# An Antibody Fv Against a DUF1827 Family Protein

Target, a DUF1827 family protein from Latilactobacillus (possibly one domain of it): MRLINITNSYHRLVTQQLATTKADYVSVYSLGKTTVLFTRSSKTREILLKNDKRHIQQAEIDFVLKELVDIDSTDDVEILNDGSLVEITIPTPSTTAS

Starting binder, an antibody Fv made of VH and VL: VH: QVQLQESGAEVMKPGASVKISCKATGYKFTKYFMEWVKQRPGHGLEWIGEIDPKKGTAYYNEKFKGKATFTADTSSNTAYMQLSSLTSEDSAVYYCARFTASGLYWGQGTTLTVSS VL: DIELTQSPATLSVTPGDSVSLSCRASQSVSRKLHWYQQKSHESPRLLIKYISRRESGIPSRFSGSGSGTDFTLSINSVETEDFGMYFCQQQYSSAITFGGGTKLEIK

Predicted structure:
Amino acid sequence: MRLINITNSYHRLVTQQLATTKADYVSVYSLGKTTVLFTRSSKTREILLKNDKRHIQQAEIDFVLKELVDIDSTDDVEILNDGSLVEITIPTPSTTAS
Amino acid sequence: QVQLQESGAEVMKPGASVKISCKATGYKFTKYFMEWVKQRPGHGLEWIGEIDPKKGTAYYNEKFKGKATFTADTSSNTAYMQLSSLTSEDSAVYYCARFTASGLYWGQGTTLTVSS
Amino acid sequence: DIELTQSPATLSVTPGDSVSLSCRASQSVSRKLHWYQQKSHESPRLLIKYISRRESGIPSRFSGSGSGTDFTLSINSVETEDFGMYFCQQQYSSAITFGGGTKLEIK
């Protein structure tokens, strides 16, 4: 599996996400046919996985956690799994790299 | 094992200042915001504000600006809240709480009594 | 700030009754709405996270429901240890807010 940064192709989505969540950083990736939205704020990092054709697989969840965030066994991670849409919340401070 | 140990109960006179401590163990102190919450009898829970312990940046509920001041000491993994110009309205239980993805992880609370 | 309004302020019941506690938000809190129980002289205890997800160790008689701005904590067949205060809390906005609480007391 490989994440491909496609943020520049999703300008409208990125703009909407920044305005709605008041995040300081938003990026979009493709993971095969799954779209991945990463949102970072001062307190949290959030990952949204969406696939129009099937449920999100556990392997995709594990992969994006490993690739996009540095999580150890003591971190709180909340996963809201609605099948074809999965939301992950990680309660860590944002970085100021923008 | 996450633990938040607050300093002991305080009895203070009006006009004084008090500094309540919150020592964190069992997690990386700089990784998570620390929240502060006030509870008076019959008044429920009021969010006072929070601190980013890595950057030292504090954010306050407007109601408590000028009343509360937050600091963090990363060498001792301890967050502090100072309350100034104490009045009887400041008599309450004060909680520190670690911000988590799934709500708050609470300290045991510090009872402050302000009496003349 | 997102205001949370809990009702009723006090709910007097007999053990074995089933009850519902309301929490209404002044604007959407998405799914970041949590419920706490607080007994006398104790710290709040997390019951329900993300509207409807029971925290580990919480009895199945507690359940949460709702969406958007209107949320409910339900207790099926209240037990004597359930009496106390109940608060909702949101963390969608950067300013965390709490409801005013509902006191569950014995009739």

## The site and the starting contacts

The starting Fv sits on a mostly acidic face of the target. VH K31 pairs with target D72 and D75, while VL R31, K32 and K49 reach target D82, E87, E46 and E78. The exception is target K43, a positive spot held by VH E35 and E50 and covered by VH F33 and F99. Apolar contacts centre on target L80 and P91. Residues are numbered sequentially along each chain.

Structures and outcomes alike are computed, not measured: a model scores predicted interfaces, and whether any design really binds is unknown. Each step edits the incumbent, the best design so far.

## CDR-H3, CDR-H1 and the light-chain edge

Problem: Do F99→Q in VH and R31→K in VL impair binding of this binder to the target? F99 packs on target K43, T44 and P91; R31 packs on L80 and forms salt bridges with D82 and E87.

Solution: Yes, binding is predicted to be badly impaired, and the incumbent stays. The model finds no docked arrangement it trusts. Lysine keeps the positive charge, so the lost aromatic ring at VH 99 is the likelier problem, though the step does not separate the two.

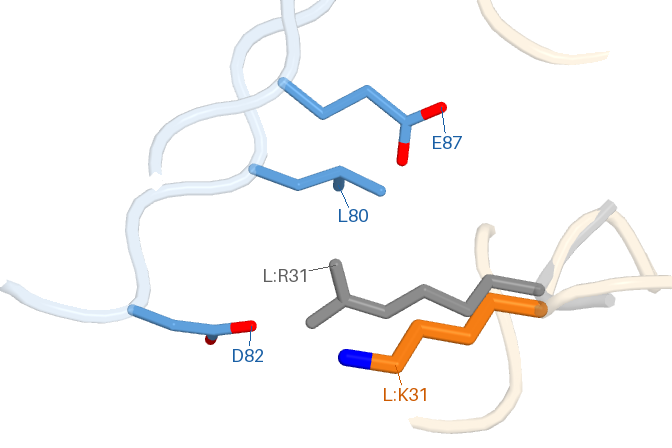
VL R31→K near target L80, D82 and E87, with the variant laid onto the earlier design's pose; old side chain gray, new one orange, target residues blue. Here and below, any dashes link polar atoms that lie close in one sampled model; the description keeps to bonds found in a majority of the models.

Problem: Predict the outcome of K31→S in VH and Y50→R in VL on complex formation with the target. K31 bridges to target D72 and D75 and packs on T92; Y50 packs on E78 and L80.

Solution: Complex formation is predicted to be about unaffected, so the incumbent stays. S31 only grazes target P91, while R50 packs on L80 and E87 and forms a salt bridge with E87. VH F33 and F99 lose some packing. Perhaps the charge pair gained at E87 offsets those lost at D72 and D75.

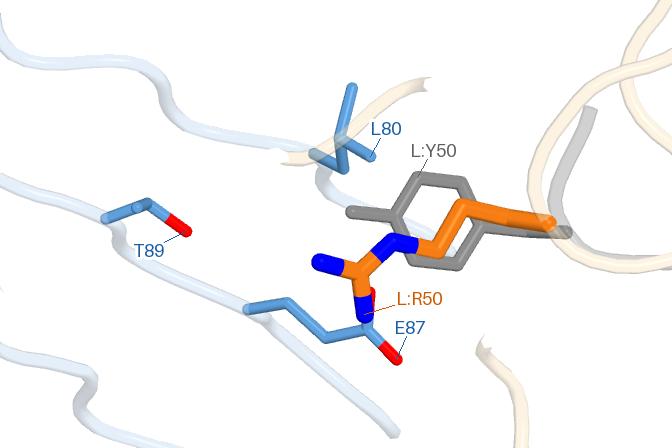
VL Y50→R near target L80, E87 and T89, with the old binder laid onto the new pose.

Problem: Classify the effect of Y32→H and A101→V in VH, with R31→N and S94→N in VL, on binding to the target. Y32 packs on target P91, and A101 on T89 and P91. R31 packs on L80 and pairs with D82 and E87; S94 lightly touches K43.

Solution: Increased, by prediction; this design becomes the incumbent. V101 now packs on target D76, V77, E78, T89, I90 and P91, and its backbone hydrogen-bonds to D76. H32 packs on D76, and N31 hydrogen-bonds to E87. N94 hydrogen-bonds to S42 and, through its backbone, to K43. Valine's larger apolar side chain plausibly helps, but four edits share the result.

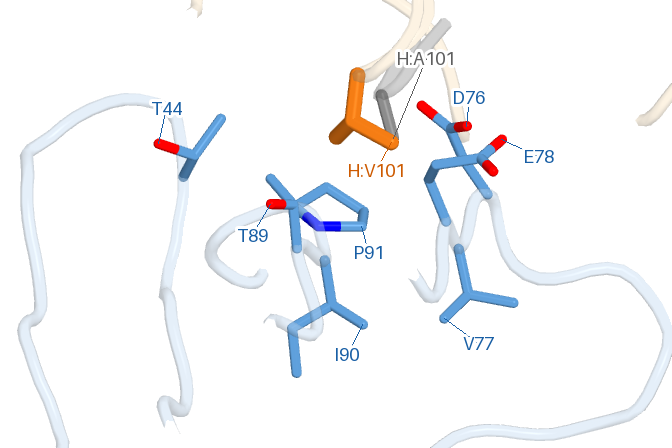
VH A101→V near target T44, D76, V77, E78, T89, I90 and P91.

Problem: Does combining F33→Q in VH with R53→F in VL impair binding? In the incumbent, F33 makes slight contact with target K43, while R53 packs on L80 and forms a salt bridge with D82.

Solution: Yes, the predicted loss is large, and the incumbent stays. The modelled complex no longer settles into a reliable pose. Phenylalanine cannot replace arginine's charge beside D82, and glutamine lacks the ring of F33; either could matter.

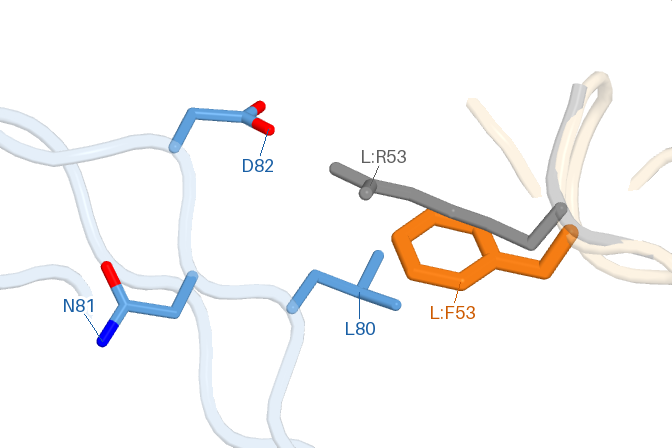
VL R53→F near target L80, N81 and D82, with the variant laid onto the earlier design's pose.

## CDR-H2 and CDR-H3

Problem: Predict the outcome of D52→E and T100→V, both in VH, on complex formation. D52 lightly touches target S94, and T100 lightly touches D76.

Solution: Complex formation is predicted to be disfavoured, and the incumbent stays. This happens even though E52 hydrogen-bonds to and packs on S94, V100 packs on D76, and VL Y92 gains packing on T20. VH S102 loses its hydrogen bond to target E78, which may be part of the cost.

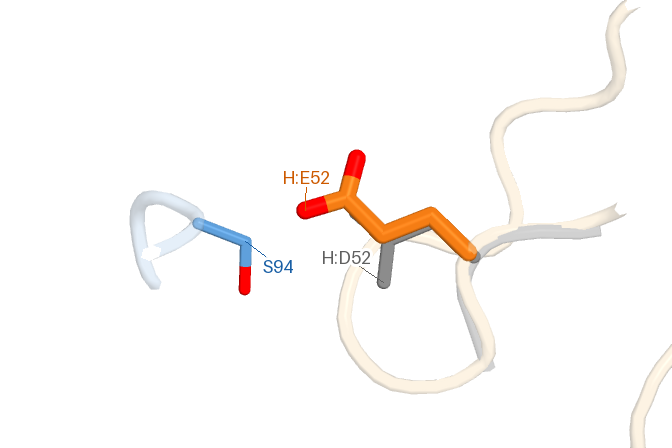
VH D52→E near target S94.

Problem: Classify the effect of F99→G and V101→L, both in VH, on binding. F99 packs on target K43. V101 packs along D76 to E78 and T89 to P91, with a backbone hydrogen bond to D76.

Solution: Strongly decreased, by prediction; the incumbent stays. No dependable interface remains to inspect. Glycine has no side chain to cover K43, a likely contributor, but the effect of leucine at 101 cannot be told apart from it.

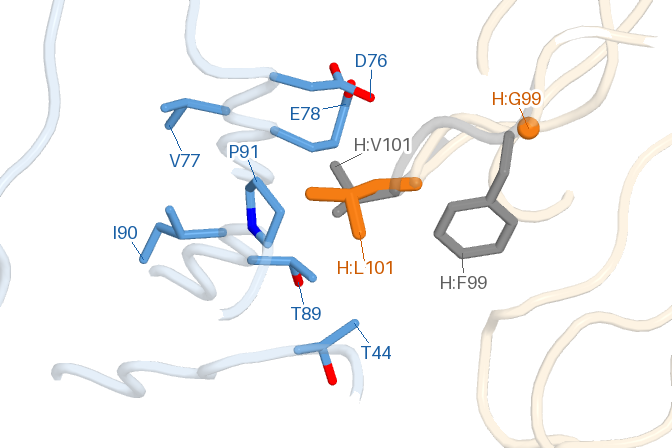
VH V101→L and F99→G near target T44, D76, V77, E78, T89, I90 and P91.

Problem: Do K31→H, K55→I and V101→Q in VH, together with R53→Y in VL, impair binding? K31 pairs with target D72 and D75 and hydrogen-bonds to T74. K55 packs on S94 and T95, V101 covers D76 to E78 and T89 to P91, and R53 packs on L80 and pairs with D82.

Solution: Yes, severely, according to the prediction, and the incumbent stays. The model cannot place the complex with confidence. Three of the edits remove or weaken positive charge facing an acidic surface, a plausible reason, though none is tested alone.

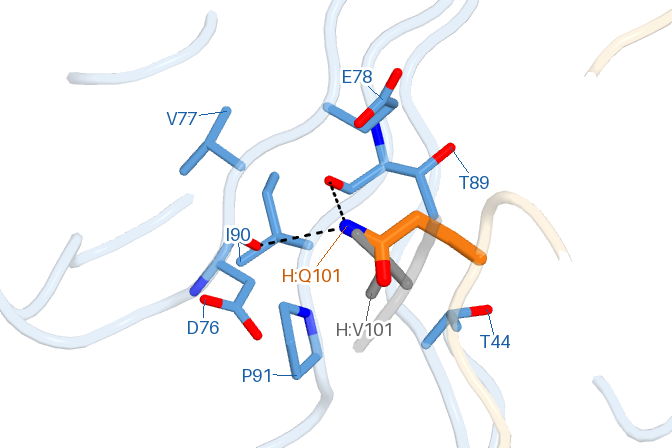
VH V101→Q near target T44, D76, V77, E78, T89, I90 and P91.

## CDR-L3 and the threonine pair

Problem: Predict the outcome of Y92→L and I96→V, both in VL, on complex formation. The side chain of Y92 hydrogen-bonds to the backbone of target T20 and T21 and packs on T21; I96 makes no steady contact with the target.

Solution: Complex formation is predicted to be favoured, and this design becomes the incumbent. L92 keeps the packing on T21 but gives up the hydrogen bonds, V96 just reaches K43, and VL Q27 gains a hydrogen bond to target K22. These contacts do not clearly explain the gain.

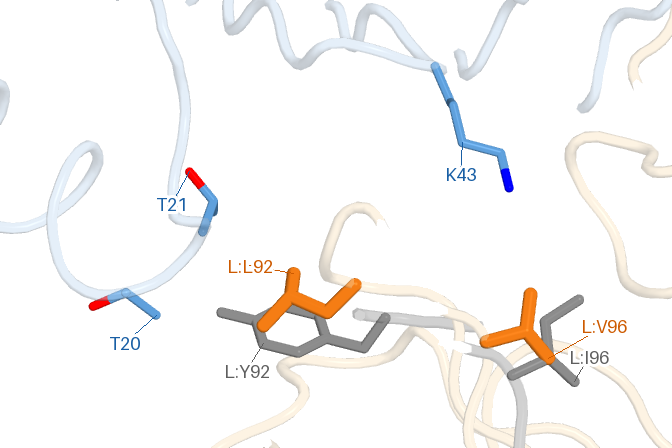
VL Y92→L and I96→V near target T20, T21 and K43.

Problem: Classify the effect of K31→H and S102→H, both in VH, on binding. K31 pairs with target D72 and D75 and hydrogen-bonds to T74; S102 hydrogen-bonds to E78.

Solution: Decreased, by prediction; the incumbent stays. H102 keeps the hydrogen bond to E78 and adds packing there, but H31 holds no steady contact and VH K55 no longer packs on T95. Lost charge pairing at 31 may contribute, yet K31→S gave up the same bridges at no net cost in its own step, so the cause stays open.

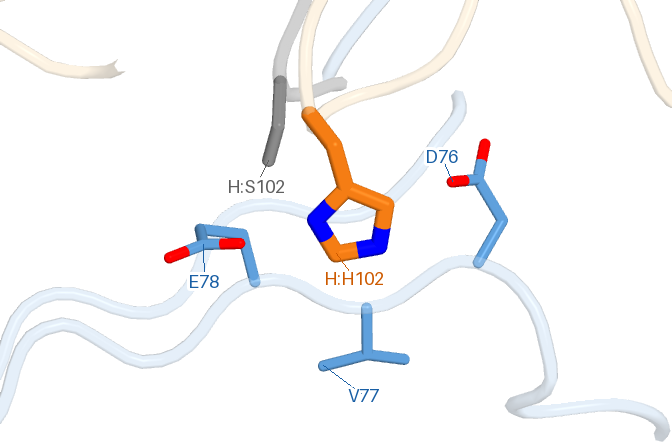
VH S102→H near target D76, V77 and E78.

Problem: Does pairing D52→N in VH with Y50→R in VL impair binding? D52 now hydrogen-bonds to target S94, and Y50 packs on E78 and L80.

Solution: Yes, binding is predicted to be impaired, and the incumbent stays. N52 only brushes P93. R50 forms a salt bridge with E87 and a hydrogen bond to T89, and VL R53 shifts to E78, but VH S102 and VL K49 lose their bonds to E78. The new arginine may rearrange the charge pairs rather than simply add one.

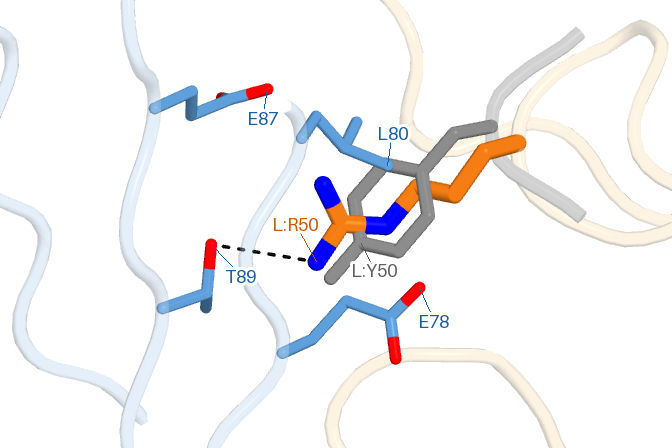
VL Y50→R near target E78, L80, E87 and T89.

Problem: Predict the outcome of E35→W, D52→L and V101→L in VH, with L92→I in VL, on complex formation. E35 pairs with target K43, D52 hydrogen-bonds to S94, V101 covers D76 to E78 and T89 to P91, and L92 packs on T21.

Solution: Complex formation is predicted to be strongly disfavoured, and the incumbent stays. Again no credible pose emerges. Tryptophan cannot pair with K43 as glutamate does, a reasonable suspect among four untested individually.

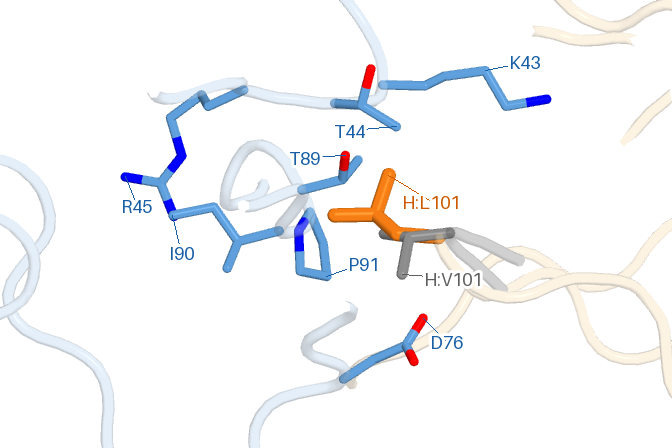
VH V101→L near target K43, T44, R45, D76, T89, I90 and P91, with the variant laid onto the earlier design's pose.

## CDR-L1 and CDR-L2 over E78, L80 and E87

Problem: Classify the effect of N31→R and Y50→T, both in VL, on binding. N31 hydrogen-bonds to target E87, and Y50 packs on E78 and L80.

Solution: Decreased, by prediction; the incumbent stays. R31 forms a salt bridge with E87, but T50 scarcely meets E78, and VL K49 and R53 lose their bridges to E78 and D82. Threonine is probably too small to replace tyrosine's packing.

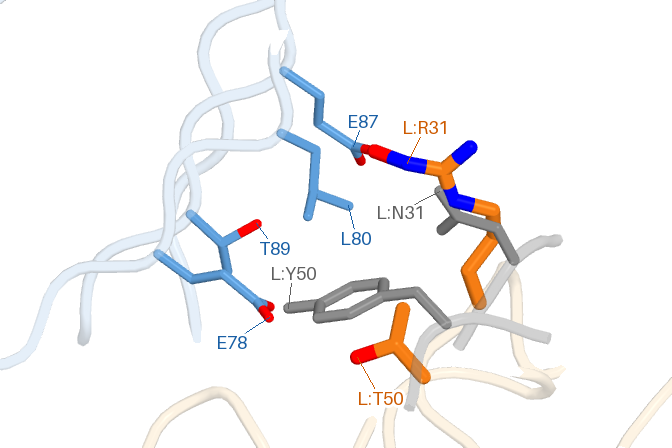
VL N31→R and Y50→T near target E78, L80, E87 and T89.

Problem: Do N31→Y and Y50→I, both in VL, impair binding? The old residues are the same: N31 hydrogen-bonds to target E87, and Y50 packs on E78 and L80.

Solution: Yes, by a wide predicted margin, and the incumbent stays. I50 still packs on E78 and L80, and Y31 packs on L80 and E87. However, the hydrogen bond from 31 is gone, as are VL K32's bridge to E87 and Q27's bond to K22. Lost polar pairing may weigh here, though the contacts hardly account for so large a drop.

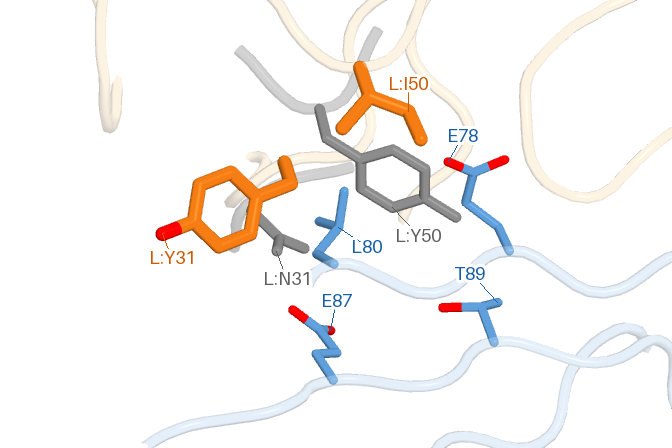
VL Y50→I and N31→Y near target E78, L80, E87 and T89.

Problem: Predict the outcome of V101→A in VH and L92→F in VL on complex formation. V101 packs on target D76, V77, E78, T89, I90 and P91, with a backbone hydrogen bond to D76; L92 packs on T21.

Solution: Predicted to leave complex formation about unaffected, so the incumbent stays. A101 keeps only E78, T89 and P91, while F92 reaches both T20 and T21. The larger ring at 92 may make up for the smaller side chain at 101.

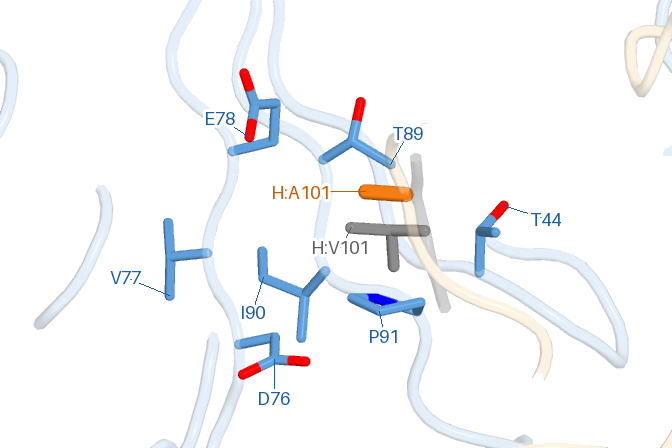
VH V101→A near target T44, D76, V77, E78, T89, I90 and P91.

Problem: Classify the effect of A58→T in VH and R53→K in VL on binding. A58 has no steady contact with the target; R53 packs on L80 and pairs with D82.

Solution: Increased, by prediction; this design becomes the incumbent. K53 forms a salt bridge with target E78, and VL K49 adds packing on E78. T58 still touches nothing steadily. Lysine preserves the positive charge this acidic surface suits, but the share owed to T58 is unknown.

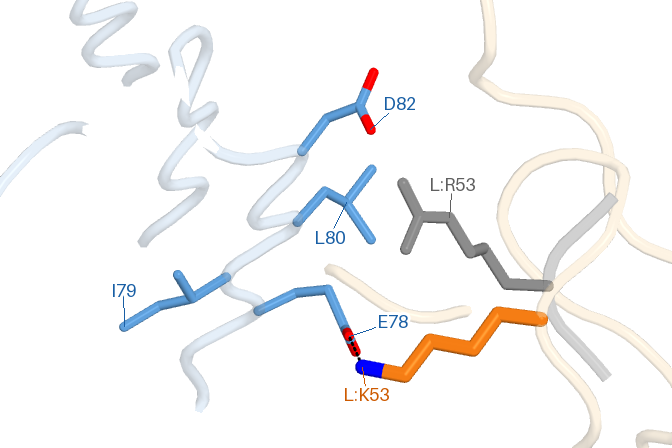
VL R53→K near target E78, I79, L80 and D82.

## What this target wants from a binder

The overall best design, predicted to be far better than the start: VH: QVQLQESGAEVMKPGASVKISCKATGYKFTKHFMEWVKQRPGHGLEWIGEIDPKKGTTYYNEKFKGKATFTADTSSNTAYMQLSSLTSEDSAVYYCARFTVSGLYWGQGTTLTVSS VL: DIELTQSPATLSVTPGDSVSLSCRASQSVSNKLHWYQQKSHESPRLLIKYISKRESGIPSRFSGSGSGTDFTLSINSVETEDFGMYFCQQQLSNAVTFGGGTKLEIK

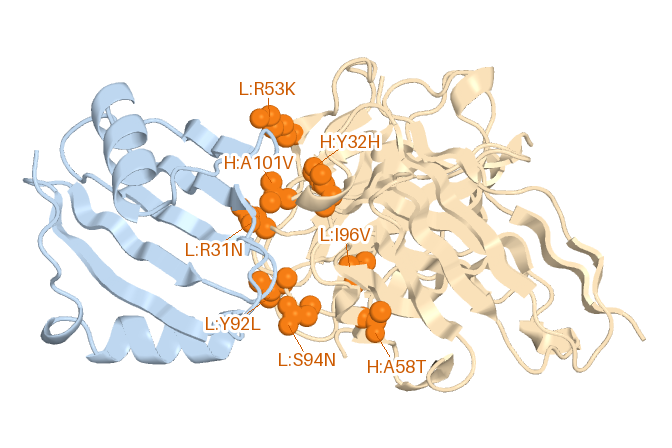
The whole final complex, target pale blue and binder pale orange, with side chains that differ from the start as orange spheres.

The predictions favor matching charge to a divided surface. Around target K43, they favor acidic side chains at VH 35 and 50 and aromatic ones at VH 33 and 99. Both steps that remove F99 fail badly in the model, though each carries another edit.

Facing target E46, E78 and E87, VL wants positive charge at 32, 49 and 53. At 53, lysine sits in a favored design, while phenylalanine and tyrosine appear only in steps with large predicted losses. VL 31 does well as asparagine bonded to E87, and VL 50 as tyrosine packed on E78 and L80. Replacing that tyrosine never brings a predicted gain, though arginine is once neutral.

At VH 101, a small apolar residue suits the strip from D76 to P91: valine is in the final design, and alanine is roughly tolerated alongside L92→F. Leucine and glutamine are best avoided, with the caution that neither is tested alone. VH 52 is best left as aspartate near S94, since all three replacements sit in losing steps. VL 92 accepts leucine or phenylalanine against T21. VH K31 is less certain, because its loss is neutral in one combination and accompanies a decline in others.